# Reading a nanobody interface through its side chains

The target is an antibiotic biosynthesis monooxygenase from Actinomycetota, or possibly one domain of it: MDAGQAFGFLVTLEAIPGRQHDVIEFLKKARQLVEAEHGTRTWYAFRSGSTTFGIFDTFDTADDRGVHLHGEVRAALEEFGDELFSAPPVITPVEVLGSKPRT

The starting binder is a nanobody of 121 residues: DVQLVESGGGLVQAGGSLRLSCAASGFTRPTVHEYWGRQAPGKGREWVSGIYYEEESKAYASSVKGRFTISRDNAKNTLYLQMNNLKPEDTALYYCARPAGRHPIRLRNYWGQGTQVTVSS

In silico complex, binder last:
């Protein structure tokens, strides 16, 4: 497999207007949770608009991706989602077609 | 109106096999993803196995990989879990789940009521 990162998720998160800083803090906490997940190869939280945020993550196997989907970040999204987001989080499974590791 | 109904649980000795079924009704199309979970007494929910239809991929928790096989019969709209070489630690209420959305995955799930699997030593 190229780069060993064949599987991923793209997550779209739309913040309730006025809650943008709360979403940033949530994502910082989510990064801490994911640090304990050995099967999560890479994990990026990003902001792409005023109220638009996302997560992109990669996994070597579908097994590792399944563990992540049912892990602590998922639990946190379920617990806090209605307070933070104006729409339910959108989780899109992706096939990783390529990546460039850091040099 | 929508329902997931598990069946096939029971009492079995260690080393034995069971096949669980999850019959879906009231849904217009298969979802992107369906999965099995389980909950042992006094423990939280544990993901067991999932199937992703567009990728045609199957995934397993490390505790069951090699022993359990997930499959689906589209004509019957039924998800299966073949469980071989069962161990006492597999004792749990087994349930199936399907995300509410069709594509992409949503956090909200439709859940079955579960079927009890008890593995005696």
């Amino acid at each position: 497999m190229d780069a060993g990162q064949a599987f991923g998720f793209l997550v779209t998160l739309e913040a309730i207007p006025g809650r943008q800083h709360d979403v940033i803090e949530f994502l910082k906490k989510a990064r801490q949770l994911v640090e304990a997940e050995h099967g999560t190869r890479t994990w990026y939280a990003f902001r792409s608009g005023s109220t638009t945020f996302g997560i992109f993550d990669t996994f070597d196997t579908a097994d590792d991706r399944g563990v992540h989907l049912h892990g602590e970040v998922r639990a946190a999204l379920e617990e806090f989602g209605d307070e933070l987001f104006s729409a339910p989080p959108v989780i899109t499974p992706v096939e990783v077609l390529g990546s460039k590791p850091r040099t | 109106d929508v329902q997931l109904v598990e069946s096939g649980g029971g009492l079995v000795q260690a080393g034995g096999s069971l096949r669980l079924s999850c019959a879906a009704s009231g849904f217009t199309r298969p979802t992107v993803h369906e999965y099995w979970g389980r909950q042992a007494p006094g423990k939280g929910r544990e993901w067991v196995s999932g199937i992703y239809y567009e990728e045609e991929s199957k995934a397993y928790a490390s505790s069951v990989k090699g022993r359990f096989t997930i499959s689906r019969d589209n004509a019957k709209n039924t998800l299966y879990l073949q469980m071989n070489n069962l161990k006492p630690e597999d004792t749990a209420l087994y349930y199936c789940a399907r995300p509410a959305g069709r594509h992409p995955i949503r956090l909200r799930n439709y859940w079955g009521q579960g079927t009890q699997v008890t593995v005696s030593s």

All structures and binding outcomes here come from computation rather than measurement. Residues are numbered sequentially along each chain, without an antibody numbering scheme.

The site on the target combines helical residues between A62 and E78, loop residues P88 and P89, and strand residues F7, F9 and V90 to P93. At the start, the binder's CDR1 meets target H70, its CDR2 meets target R65, and its framework rests against the helical surface. Its CDR3 reaches both the strand around target I91 and the helix around target R74.

## H33Y

How does H33Y alter the way the binder recognises the target? Predicted recognition improves. In CDR1, the histidine only grazes target L69 and H70, whereas the tyrosine lies against both and hydrogen-bonds to H70, probably thanks to its longer reach. Elsewhere, binder W47 gains a hydrogen bond to target H70, and binder P104 loses contact with target T92. H33Y is carried forward.

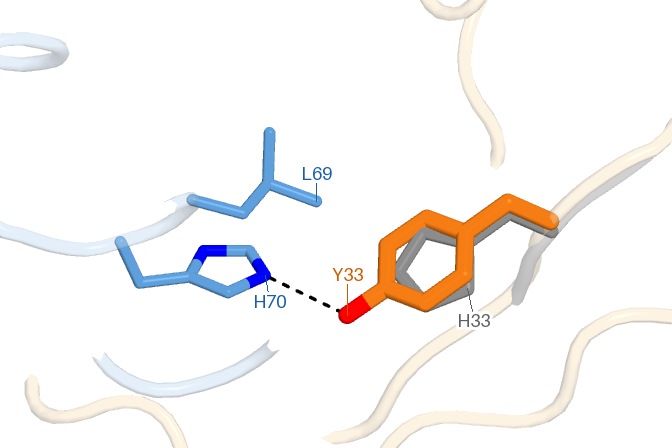
H33Y beside target L69 and H70, with the old side chain gray, the new one orange and target residues blue. Each close-up shows one of several predicted models, with close polar atoms joined by dashes; the discussion ignores those that don't recur across predictions.

## Y52W/L107F

Does Y52W/L107F render the binder less effective at binding the target? No, it is predicted to be more effective. In CDR2, tyrosine contacts target R65 and P93, while the broader tryptophan covers a hydrophobic patch of target F9, L69 and P93.

In CDR3, leucine touches target R74, L77, E78 and P89 and makes a backbone hydrogen bond to R74, but phenylalanine holds no lasting contact. The contacts point to W52 as the gain, though this pair cannot separate the effects. Both replacements are carried forward.

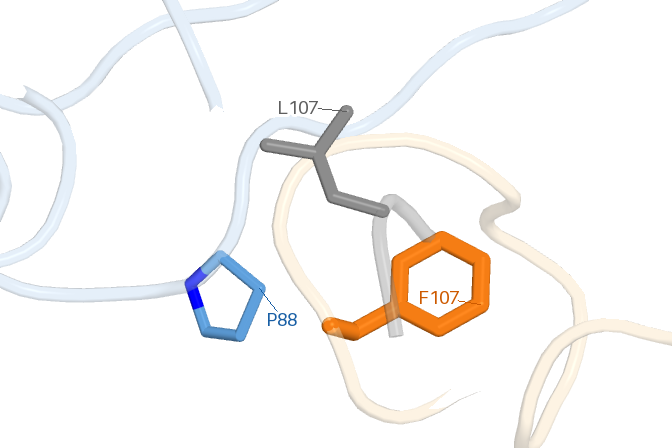
L107F near target P88, with the old binder laid onto the new pose.

## Y33I/S57Q

Would Y33I/S57Q strengthen how the binder grips the target? No, the predicted grip is far weaker than that of the best design so far, and the pair is dropped. No reliable binding arrangement emerges. Isoleucine cannot supply tyrosine's hydrogen bond to target H70, which may matter, but replacing CDR2 residue S57, previously just brushing target A62 and R65, could also contribute.

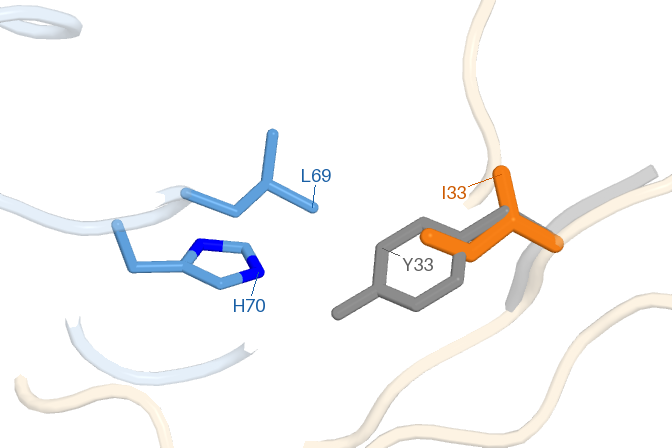
Y33I with target L69 and H70, the variant laid onto the earlier design's pose.

## Y35F/N109Y

Is binding lower or higher after Y35F/N109Y? Neither; the prediction is essentially the same. CDR1 position 35 still leans on target H70 without its hydroxyl. In CDR3, N109 scarcely reaches target R74, while tyrosine contacts H70 and R74 and hydrogen-bonds to the latter. Extra contacts need not mean a better design, and neither replacement is kept.

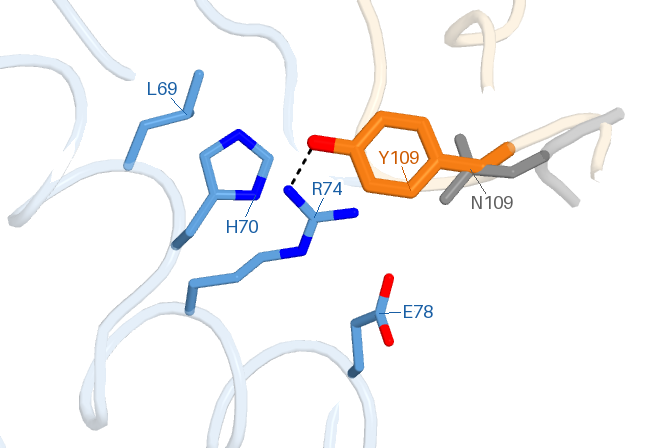
N109Y with target L69, H70, R74 and E78.

## H103S

How does H103S alter recognition of the target? Predicted recognition is about unchanged. Neither histidine nor serine keeps a stable target contact from this CDR3 position, so shrinking the side chain probably costs little. The binder retains H103.

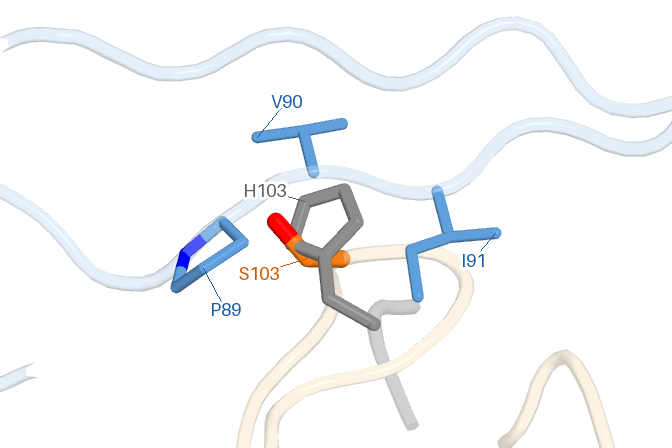
H103S with target P89, V90 and I91.

## Y35N/H103W

Does Y35N/H103W make the binder less effective? Yes, it is predicted to bind less well, and the pair is set aside. Asparagine at binder position 35 hardly reaches target H70, where tyrosine rests, and position 103 stays disengaged even as tryptophan. Since the design with F35 holds its ground, losing the aromatic ring is the likelier cause.

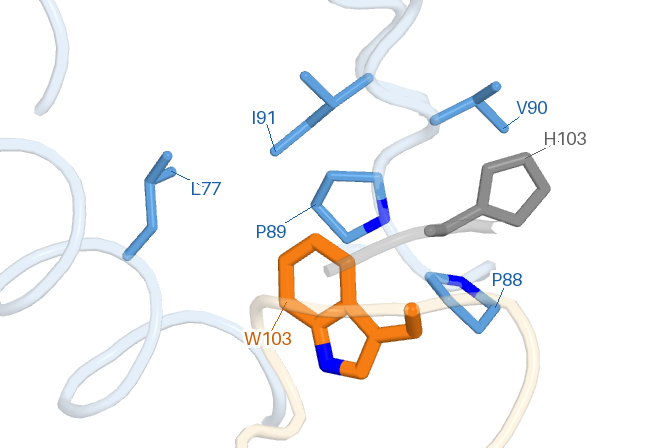
H103W with target L77, P88, P89, V90 and I91.

## W52V

Would W52V strengthen the binder's grip? No, it weakens the modelled grip. Valine keeps target P93 but loses F9 and L69, and new contacts from binder V32 and I105 to target P93 do not compensate. Valine is hydrophobic but apparently too small to span this patch, so W52 stays.

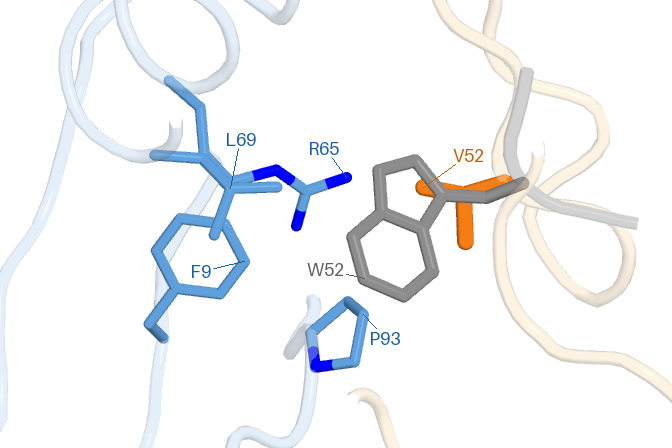
W52V with target F9, R65, L69 and P93.

## K58T

Is binding lower or higher after K58T? Neither; it is computed to be much the same. Lysine and threonine both merely skim target A62 and D63 from CDR2, suggesting that the positive charge contributes little. The replacement is not kept.

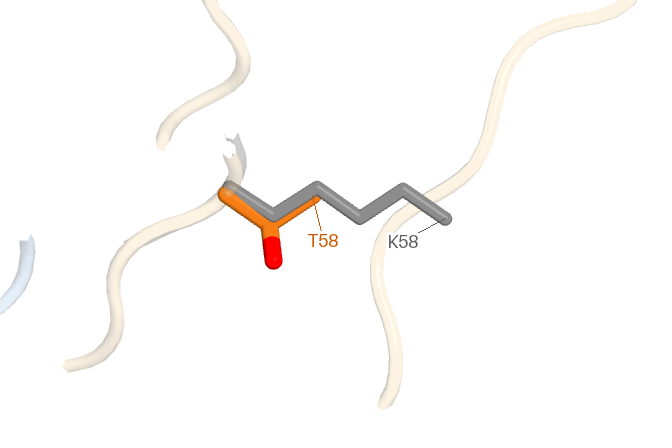
K58T, with no target residue close enough to be drawn.

## W52I/H103Y

How does W52I/H103Y change the way the binder recognises the target? Predicted recognition worsens. Like valine, isoleucine retains target P93 while giving up F9 and L69. Tyrosine brings binder position 103 into contact with target V90, but that apparently cannot offset the missing tryptophan. Both replacements are dropped.

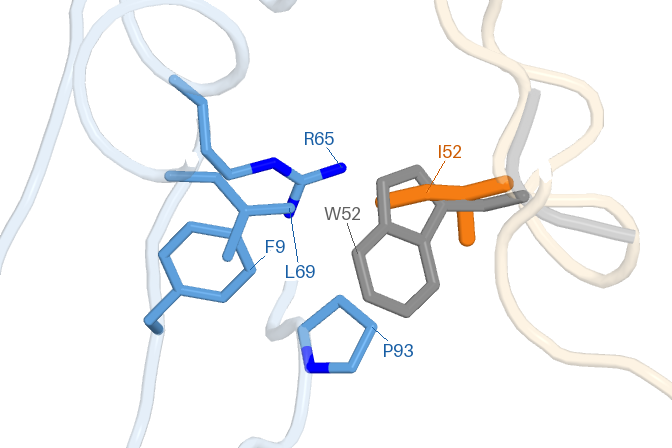
W52I with target F9, R65, L69 and P93.

## W52E/F107L

Does W52E/F107L render the binder less effective? Yes, far less effective in the prediction, which cannot place it on the target with confidence. Glutamate would put a negative charge where tryptophan covers target F9, L69 and P93, a plausible penalty. The pair leaves the effect of restoring binder L107 unresolved, and neither replacement is kept.

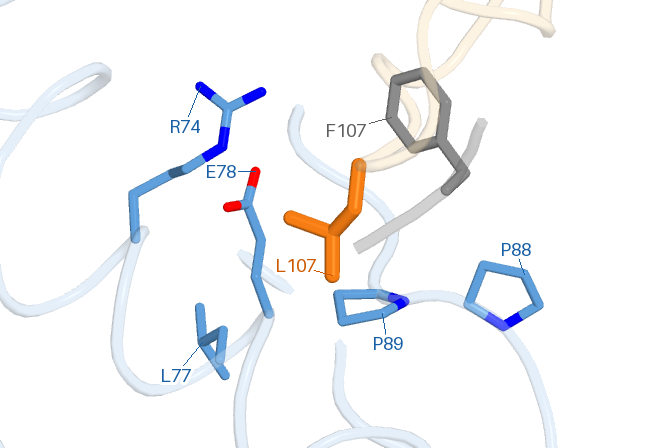
F107L with target R74, L77, E78, P88 and P89, the variant laid onto the earlier design's pose.

## K58R

Would K58R tighten the grip on the target? No, predicted binding stays roughly where it was. Arginine could in principle pair with target D63, but like lysine it remains at the fringe of A62 and D63. The binder keeps K58.

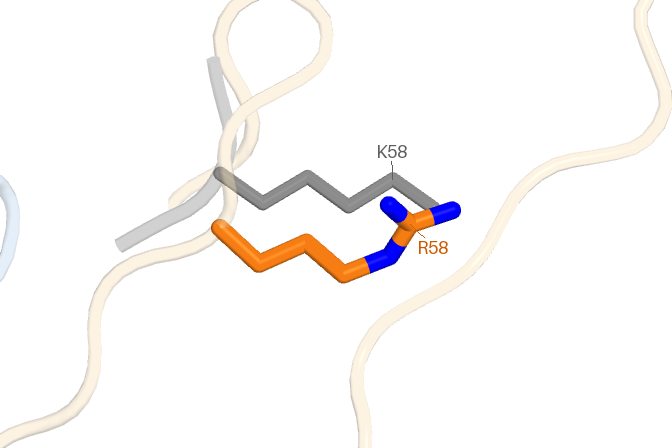
K58R, with no target residue near enough to show.

## W52R

Is binding lower or higher after W52R? It is predicted to be far lower, with no dependable model of the complex. Arginine is large, but its flexible chain and charged tip probably substitute poorly for a broad ring system against target F9, L69 and P93. Size alone seems insufficient, and W52 stays.

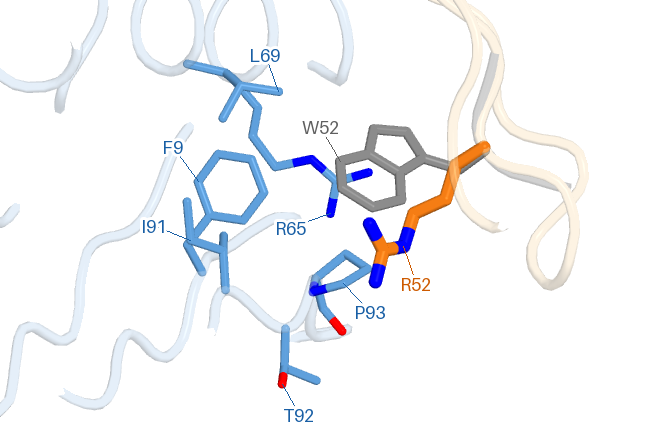
W52R with target F9, R65, L69, I91, T92 and P93, the variant laid onto the earlier design's pose.

## Y33Q/A59F

How does Y33Q/A59F alter recognition? Predicted recognition worsens greatly, and the binder's placement becomes uncertain. Glutamine removes the ring lying against target L69 and H70, while phenylalanine may crowd the spot where framework residue A59 meets target A62. Either could be responsible, and both are dropped.

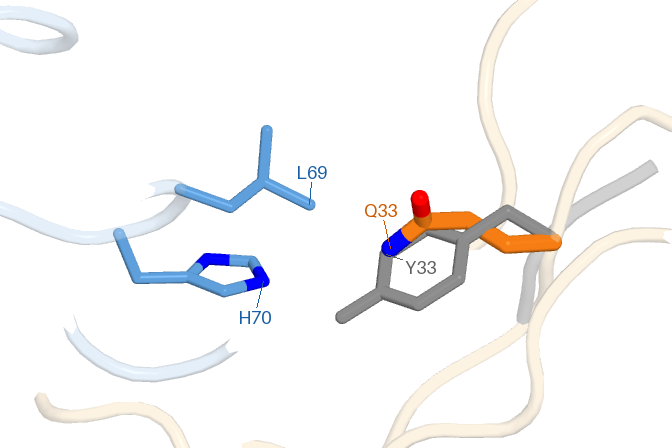
Y33Q with target L69 and H70, the variant laid onto the earlier design's pose.

## I105F

Does I105F make the binder less effective? No, it is expected to be about equally effective. In the best design so far, CDR3 residue I105 only brushes target P89 and I91, whereas phenylalanine settles against both, along with R74, L77 and E78. The contacts do not explain why this brings no gain. I105 is retained.

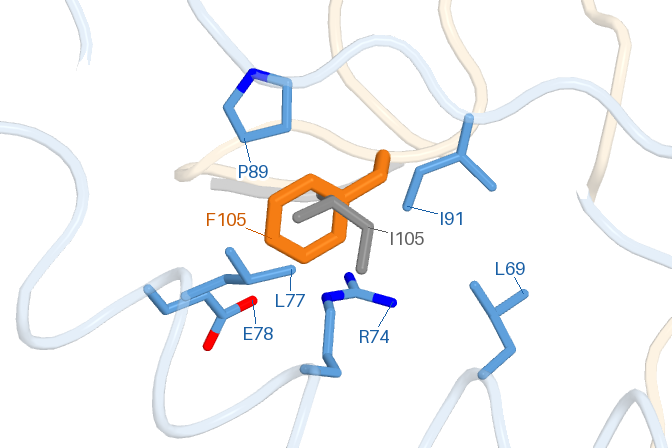
I105F with target L69, R74, L77, E78, P89 and I91.

## W52E/R102F

Would W52E/R102F strengthen the binder's hold? No, the computed hold is far weaker, with no trustworthy arrangement, and the pair is discarded. CDR3 residue R102 has no lasting target contact to lose. Suspicion therefore falls again on glutamate facing target F9, L69 and P93, although it is not tested alone.

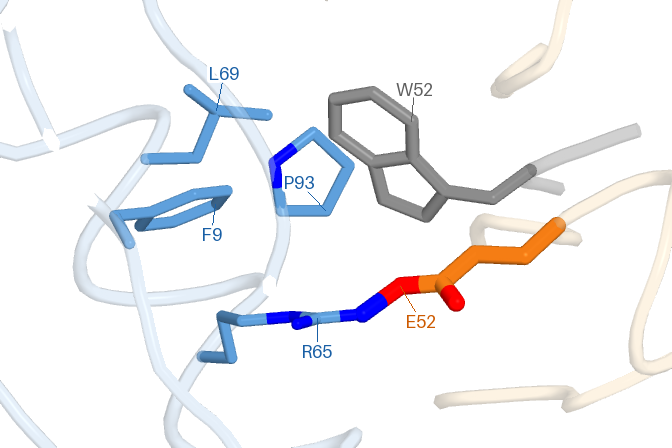
W52E with target F9, R65, L69 and P93.

## Y33L/E55W

Is binding lower or higher after Y33L/E55W? Far lower, according to the prediction, which finds no convincing fit. Leucine lacks the hydroxyl for a hydrogen bond to target H70, and tryptophan cannot form the salt bridge that CDR2 residue E55 makes with target R65. The two losses cannot be separated, and neither replacement is kept.

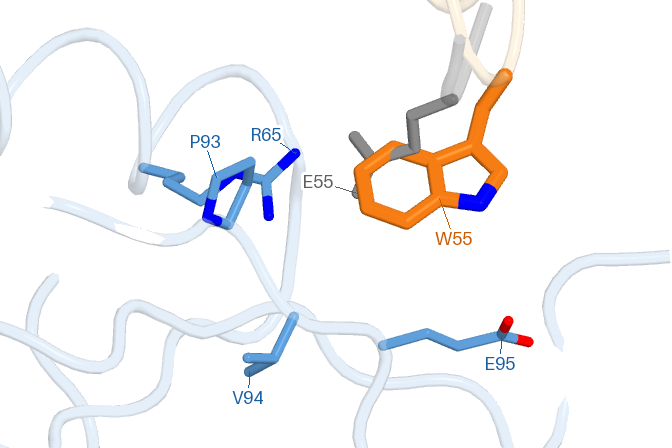
E55W with target R65, P93, V94 and E95.

## F107L

How does F107L alone alter the way the binder recognises the target? Predicted recognition improves, and the replacement is kept. Where phenylalanine finds no stable contact, leucine nestles among target R74, L77, E78, P89 and I91 and regains the backbone hydrogen bond to R74. Its smaller, branched shape probably fits better than a rigid ring.

This suggests that Y52W/L107F improves in spite of L107F, and that W52E/F107L suffers because of its glutamate.

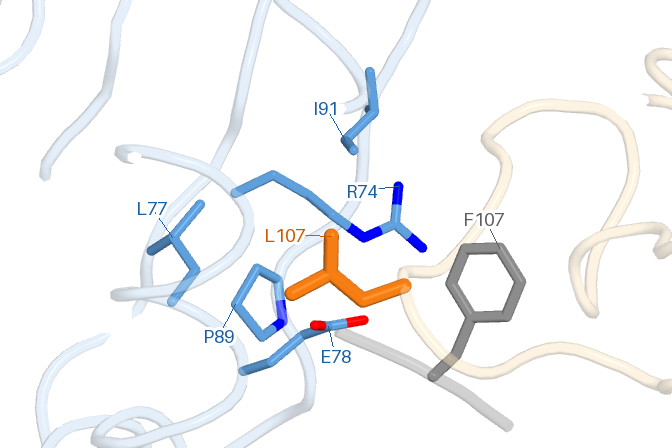
F107L with target R74, L77, E78, P89 and I91, the old binder laid onto the new pose.

## What the target wants from a binder

The best design overall carries H33Y/Y52W relative to the start, has a confidently modelled interface and is predicted to bind far better.

Its sequence is: DVQLVESGGGLVQAGGSLRLSCAASGFTRPTVYEYWGRQAPGKGREWVSGIWYEEESKAYASSVKGRFTISRDNAKNTLYLQMNNLKPEDTALYYCARPAGRHPIRLRNYWGQGTQVTVSS

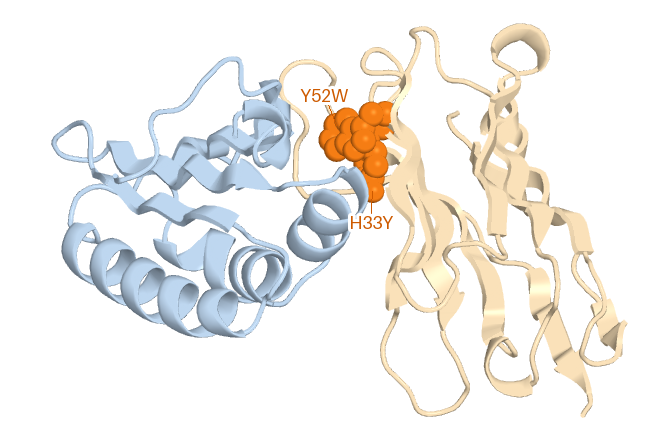
The whole final complex, with the target pale blue, the binder pale orange and side chains that differ from the start as orange spheres.

The predictions favor tyrosine at binder position 33 to reach target L69 and H70, tryptophan at 52 to cover target F9, L69 and P93, and leucine at 107 to fit between the target's R74 helix and its P89 and I91. An aromatic ring at binder position 35, against target H70, also appears useful.

Around these, binder W47 meets target G66, V67 and H70, binder E55 and K65 form salt bridges with target R65 and D63 respectively, and the backbone of binder I105 pairs with that of target I91. How much each of these contributes remains open. Binder positions 58, 103 and 105 tolerate the single replacements tried, without benefit.

The predictions disfavor smaller aliphatic or charged residues at binder position 52 and phenylalanine at 107. Designs lacking the ring at 33 or 35 also fare worse, though always alongside another replacement, so the safer choice is to keep both aromatic.